Biochemist: The target is a LytR/AlgR family response regulator from Arcicella: MKNQKDSEREIVNVGVDKIEVSDIVMLQATINYTIIYMNNGKQYLSAKTIKSYETLCKKESFLRIHRSYIINSEYLTDYSFVNSYVILSNTMKASISRRCRNQFKMYYVQRKKRMATQK

The starting nanobody is: QVQLVESGGGLVQTGDSLRLSCAASGRLFNVIFLGWFRQAPGKERELVAAIQTRTGTPYYADFAKGRFTISRDNAKNMLYLRMSSLKPEDTAVYYCAAIEITLGEVGIVVTEYWGQGTQVTVSS

Predicted complex (target, then binder):
């Protein structure tokens, strides 16, 4: 039986701050640090590279869509097929890399089917 | 447009302390983080410490924890890095940085403003 609740209270430490994984909207790589964007509009800065956060992608909701972006699909609101970017909550946009385009397109189609049959 | 001017670098011995200063000026209202980065010869620039401008919350690289302290004088837009227990591997050019975050057409734009750097050399 799969554990559906294993990430609801999961915490990531960023410096002295403790942040809930479920509140993360997106992680963005820069040269040697990571910016973490939260659902409340706050940003956190981590001295760790985005690679150190790839373990989040073991969770079904977290997707690496670009060398620079890990997104939380719980906050995914739209997808521009033509321009290859996603739209997240609070209108944030993130590009999808060429390597990820086909895989993300398939993921999004399946997501829309699941959401439609559940309604 | 953000201007950053560092000072306080120099030649010191292992175990010494040193305080770096950075004067920040210009259009700072979209600057979300002020910080210090360093670059040793032949290596990539790496974060040392940063402070969130809204809350004052500090963030440190692992090598800096317990030895370095970042602080800010908000009224003067001065950023400081106090470095203690210095080691030869801390030898680098230290750069003050301002990190601006804005929305772009297809993503979030991170704009980094840099000072010219100040040399710190730690002799054995």

Where do they meet?

Structural biologist: Numbering each chain sequentially, the nanobody's CDR1, CDR2 and framework cover target Tyr33 and Gln43 to Ala47, while CDR3 reaches Gln28, Ile35, Tyr37, Met92 and Lys93. All structures and outcomes here are computational predictions, not experimental measurements.

Biochemist: What does Val110Ile do in CDR3? The valine touches target Thr30 and Ile35.

Structural biologist: The modelled interaction gets stronger, making this the current lead. Ile110 meets target Gln28 and Ile35, its extra carbon probably filling spare room. Binder Tyr59 also gains contacts with target Ser46 and Ala47.

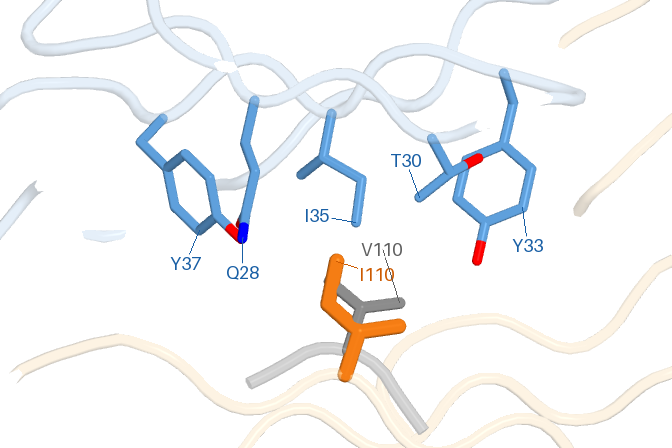
Val110Ile beside target Gln28, Thr30 and Ile35, with the old side chain gray, the new orange and target residues blue. Dashes in these pictures mark polar contacts in a single prediction; the text goes by what most predictions agree on, which may be fewer bonds.

Biochemist: And Ile110Phe, against that same Gln28 and Ile35?

Structural biologist: It is strongly disfavored by the calculation, and no reliable binding arrangement emerges. The ring may be too bulky.

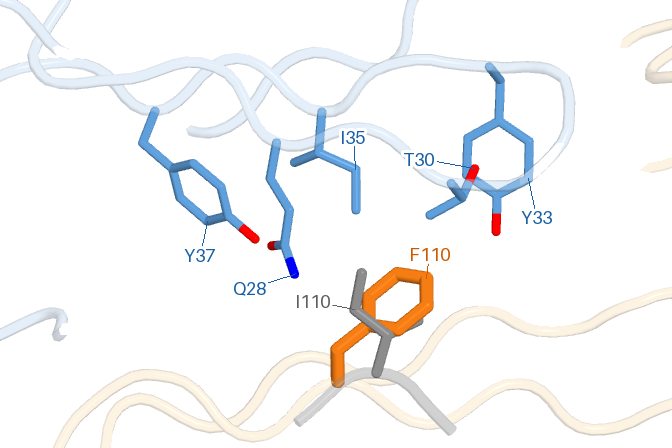
Ile110Phe near target Gln28, Thr30 and Ile35.

Biochemist: What about Phe33Asn/Val106Leu? Phe33 in CDR1 lies on target Gln43, Tyr44 and Leu45, and Val106 in CDR3 on Tyr85.

Structural biologist: Predicted binding is far weaker, with no dependable placement. Losing the aromatic surface could explain it, but this round cannot separate the substitutions.

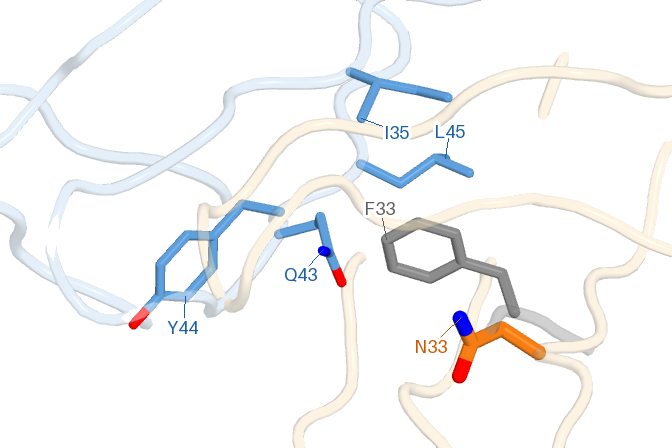
Phe33Asn overlaid on the earlier pose, by target Gln43, Tyr44 and Leu45.

Biochemist: Ile108 in CDR3 rests against target Tyr37 and Met92. How does Ile108Leu fare?

Structural biologist: The modelled interface deteriorates. Leucine touches the same residues, but elsewhere binder Phe33 loses target Tyr44, and binder Gln52 its hydrogen bond to Gln43's backbone. Moving the side-chain branch may shift how the nanobody sits.

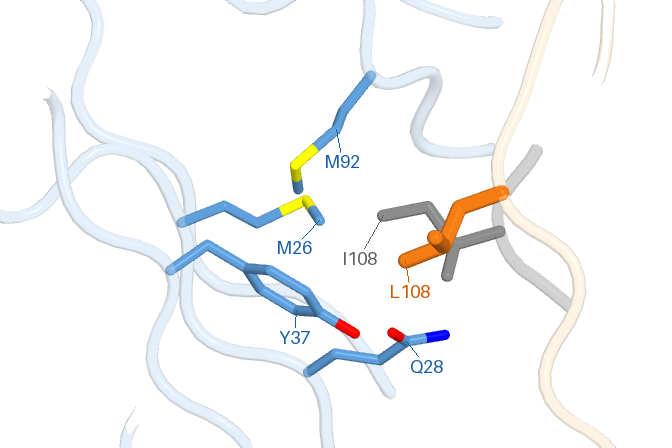
Ile108Leu beside target Tyr37 and Met92.

Biochemist: And Phe33Ser alone, at the contact with target Gln43, Tyr44 and Leu45?

Structural biologist: That is expected to reduce affinity sharply. The complex cannot be modelled with confidence, probably because serine is too small and polar to cover that patch.

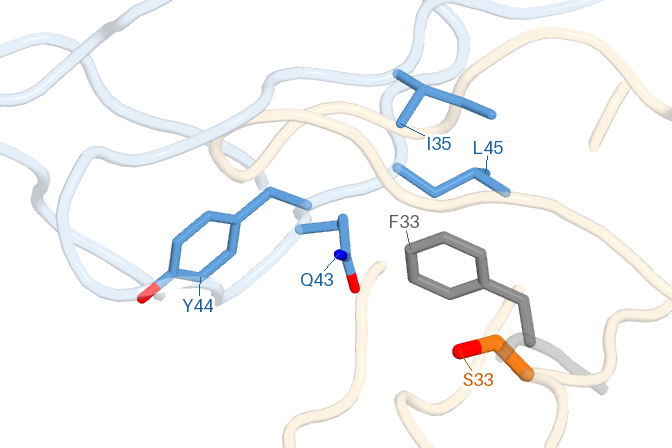
Phe33Ser overlaid on the earlier pose, by target Gln43, Tyr44 and Leu45.

Biochemist: What of Tyr59Leu/Ile99Ala? Tyr59 in CDR2 spans target Val14, Gly15 and Leu45 to Ala47, hydrogen bonding to Ala47's backbone. Ile99 in CDR3 touches target Tyr33.

Structural biologist: The modelled interaction gets much weaker, leaving the binder's position uncertain. Both substitutions remove packing surface, and either could be responsible.

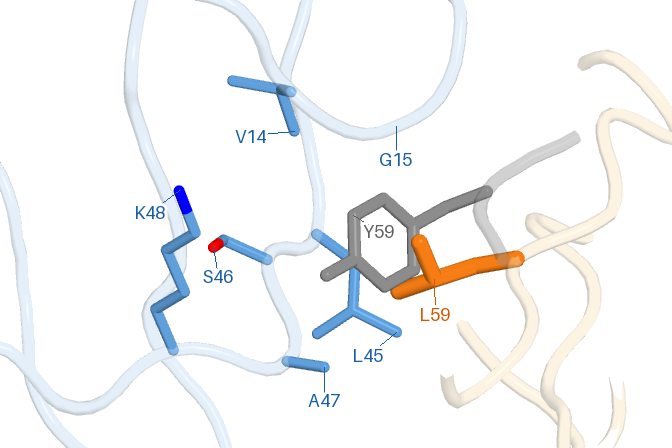
Tyr59Leu near target Val14, Leu45 and Ala47.

Biochemist: Then Arg54Leu/Ile101Arg? Arg54 in CDR2 grazes target Gly41, and Ile101 in CDR3 sits on Ile35.

Structural biologist: Predicted binding is weaker. Leu54 finds no consistent partner, Arg101 only brushes target Tyr37 and Met92, and binder Gln52 loses its bond to Gln43's backbone. A charge may suit this nonpolar patch poorly, though neither substitution is isolated.

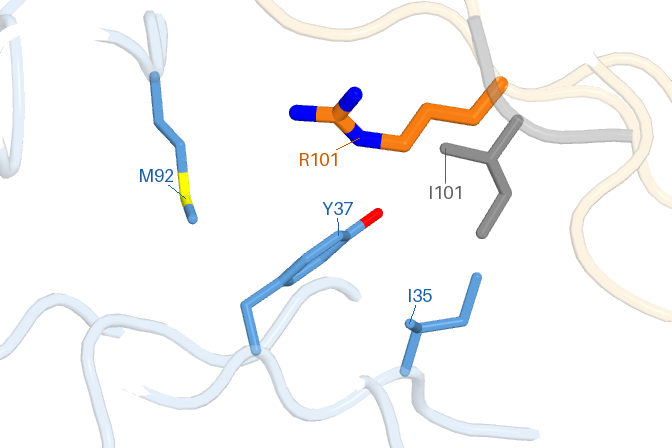
Ile101Arg among target Ile35, Tyr37 and Met92.

Biochemist: How about Tyr59Met/Glu105Ser? Tyr59 has that broad contact around target Leu45, and Glu105 in CDR3 bonds to Lys93 through its backbone.

Structural biologist: Predicted binding is essentially unchanged, so the current lead stays. Met59 keeps only target Leu45, Ser105 retains the backbone bond, and binder Ile108 gains Gln28. Tyrosine's wider reach seems dispensable, at least in this combination.

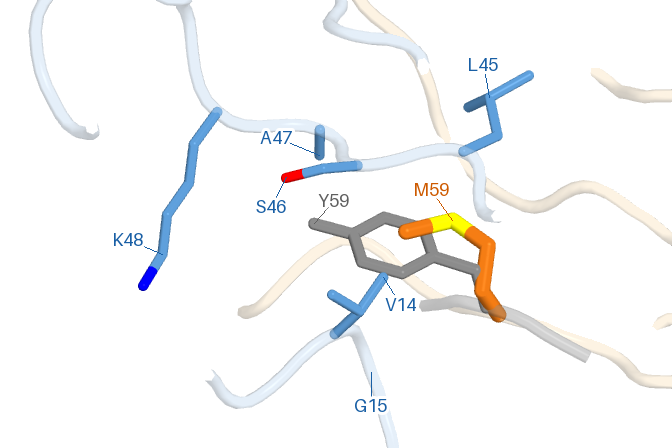
Tyr59Met near target Val14, Leu45 and Ala47.

Biochemist: What happens with Ile108Thr, where isoleucine touches target Tyr37 and Met92?

Structural biologist: The modelled interface improves, and this becomes the current lead. Thr108 nestles against target Met26, Gln28 and Met92. Its backbone hydrogen bonds to Gln28, Tyr69 and Lys93's backbone, which its hydroxyl also engages. Binder Leu103 gains target Met92, Gly104 gains Lys93, and Phe33 gains Ile35. Unlike leucine, threonine keeps isoleucine's branch near the backbone, and its smaller, polar side chain probably lets the loop settle closer.

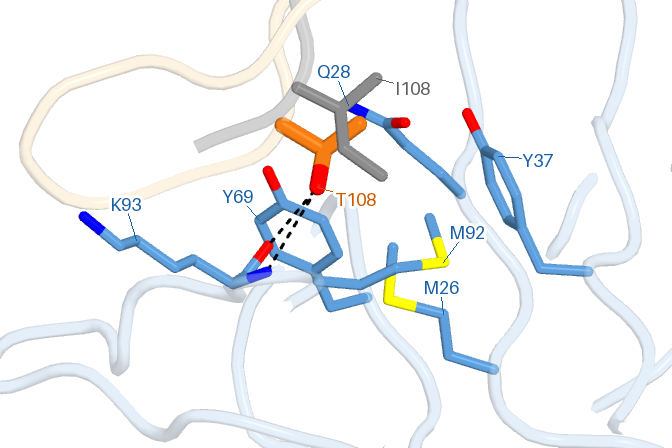
Ile108Thr among target Met26, Gln28, Tyr69, Met92 and Lys93.

Biochemist: And Phe33Ser/Gly107Thr? Phe33 now covers target Ile35 and Gln43 to Leu45, while Gly107 in CDR3 skims Tyr69 and Lys93 to Ser95.

Structural biologist: The calculation heavily disfavors the pair and yields no trustworthy arrangement. Phe33Ser alone did likewise earlier, so this says little about Thr107.

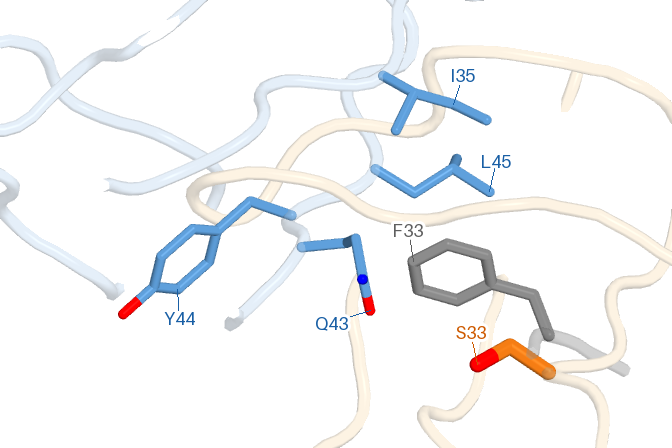
Phe33Ser overlaid on the earlier pose, by target Ile35, Gln43, Tyr44 and Leu45.

Biochemist: What about Gly107Leu/Ile110Leu? The glycine skims that same stretch, and Ile110 touches target Gln28, Thr30 and Ile35.

Structural biologist: Predicted binding is much weaker. Leu110 keeps those partners, and Leu107 just grazes target Lys93. Binder Val106 loses its backbone bond to Ser95, and Thr108 loses Met26 and its bond to Gln28. Bulk at 107 may pry the loop away, but Leu110 could contribute.

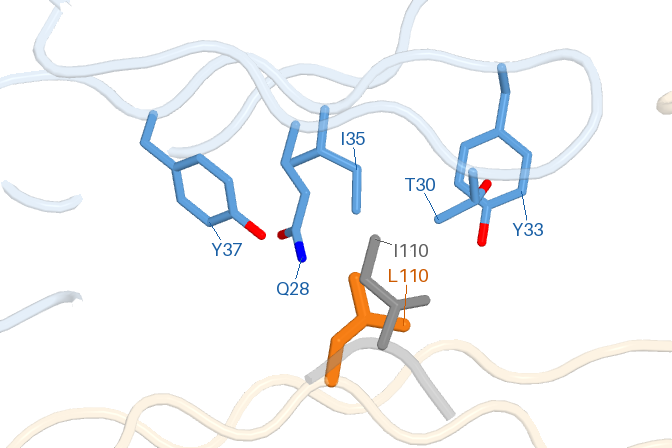
Ile110Leu beside target Gln28, Thr30 and Ile35.

Biochemist: And Ile99Ala alone, where isoleucine meets target Tyr33?

Structural biologist: The modelled interface deteriorates severely. Alanine hardly reaches the ring, and binder Thr108 loses target Met26. This hydrophobic contact seems to anchor CDR3, and its loss could account for the Tyr59Leu/Ile99Ala result.

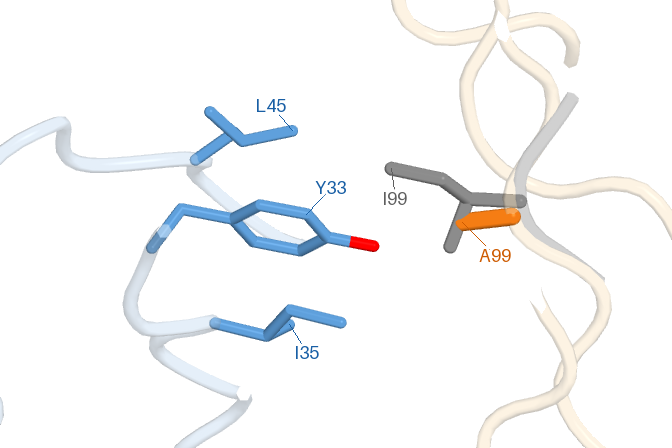
Ile99Ala near target Tyr33, Ile35 and Leu45.

Biochemist: What does Gln52Asn/Val106Thr do? Gln52 in CDR2 hydrogen bonds to target Gln43's side chain and backbone. Val106 touches Tyr85 and pairs backbones with Ser95.

Structural biologist: The pair is expected to enhance affinity and becomes the current lead. Asn52 keeps only the bond to Gln43's backbone. Thr106 preserves valine's contacts and adds a bond from its own backbone to Ser95, while binder Thr55 gains target Lys42. Both loops may fit more snugly, but the credit cannot be divided.

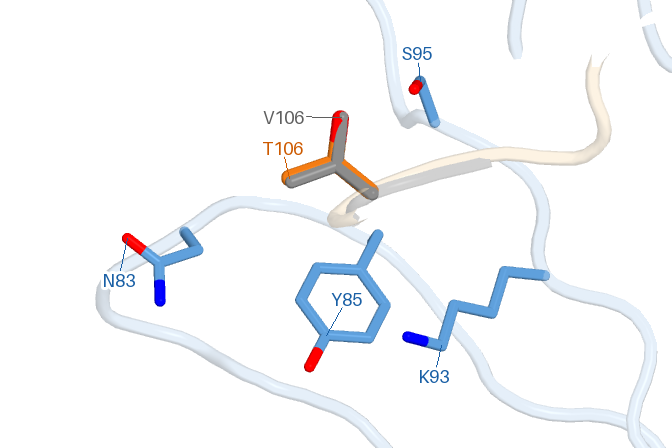
Val106Thr beside target Tyr85 and Ser95.

Biochemist: And Gly107Ala, at the light contact with target Tyr69 and Lys93 to Ser95?

Structural biologist: The calculation is about neutral, and the current lead stands. Alanine skims the same residues. Binder Thr108 gains target Tyr37 while Thr106 loses its backbone pairing with Ser95, changes that may offset each other.

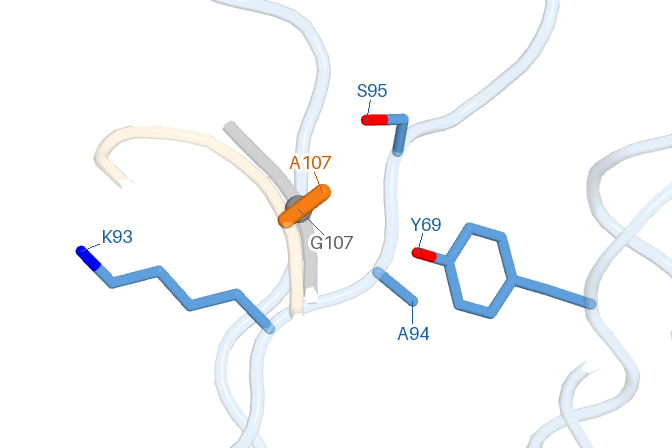
Gly107Ala near target Tyr69, Lys93, Ala94 and Ser95.

Biochemist: What about Leu103Lys/Gly107Ala? Leu103 in CDR3 leans on target Met92, and Gly107 skims that stretch again.

Structural biologist: The modelled interaction hardly changes, so neither is kept. Lys103 hydrogen bonds to target Thr91, and Ala107 still makes only light contact. The new bond perhaps balances losses elsewhere, between binder Ile32 and target Gln43, Thr55 and Lys42, and Gly104 and Lys93.

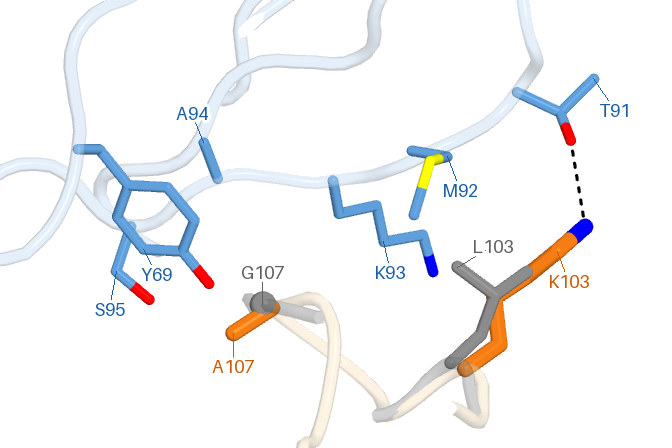
Leu103Lys/Gly107Ala near target Thr91, Met92 and Lys93.

Biochemist: Which design comes out best?

Structural biologist: Gln52Asn/Val106Thr/Ile108Thr/Val110Ile, with a confidently modelled interface and far stronger predicted binding than the start. Its sequence is: QVQLVESGGGLVQTGDSLRLSCAASGRLFNVIFLGWFRQAPGKERELVAAINTRTGTPYYADFAKGRFTISRDNAKNMLYLRMSSLKPEDTAVYYCAAIEITLGETGTVITEYWGQGTQVTVSS

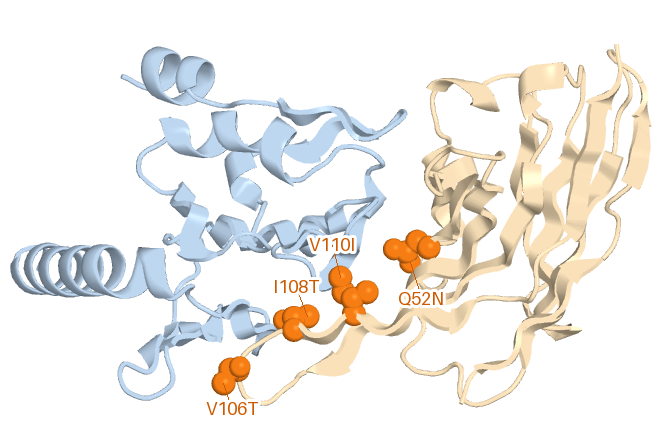
The final complex, target pale blue and binder pale orange, with side chains that differ from the start as orange spheres.

Biochemist: So what does this target want from a binder?

Structural biologist: The predictions favor hydrophobic anchors: Phe33 over target Gln43 to Leu45, Ile99 against Tyr33, and Ile110 by Gln28 and Ile35. They also favor a CDR3 that hydrogen bonds along target Lys93 to Ser95, with threonine at 108 and glycine or alanine at 107. Thr106 and Asn52 are supported as a pair, while binder positions 59, 103 and 105 appear more permissive.

They argue against small polar residues at 33, alanine at 99, leucine at 108 and phenylalanine at 110. Bulk at 107 and charge at 101 also look unfavorable, though that evidence comes only from paired substitutions.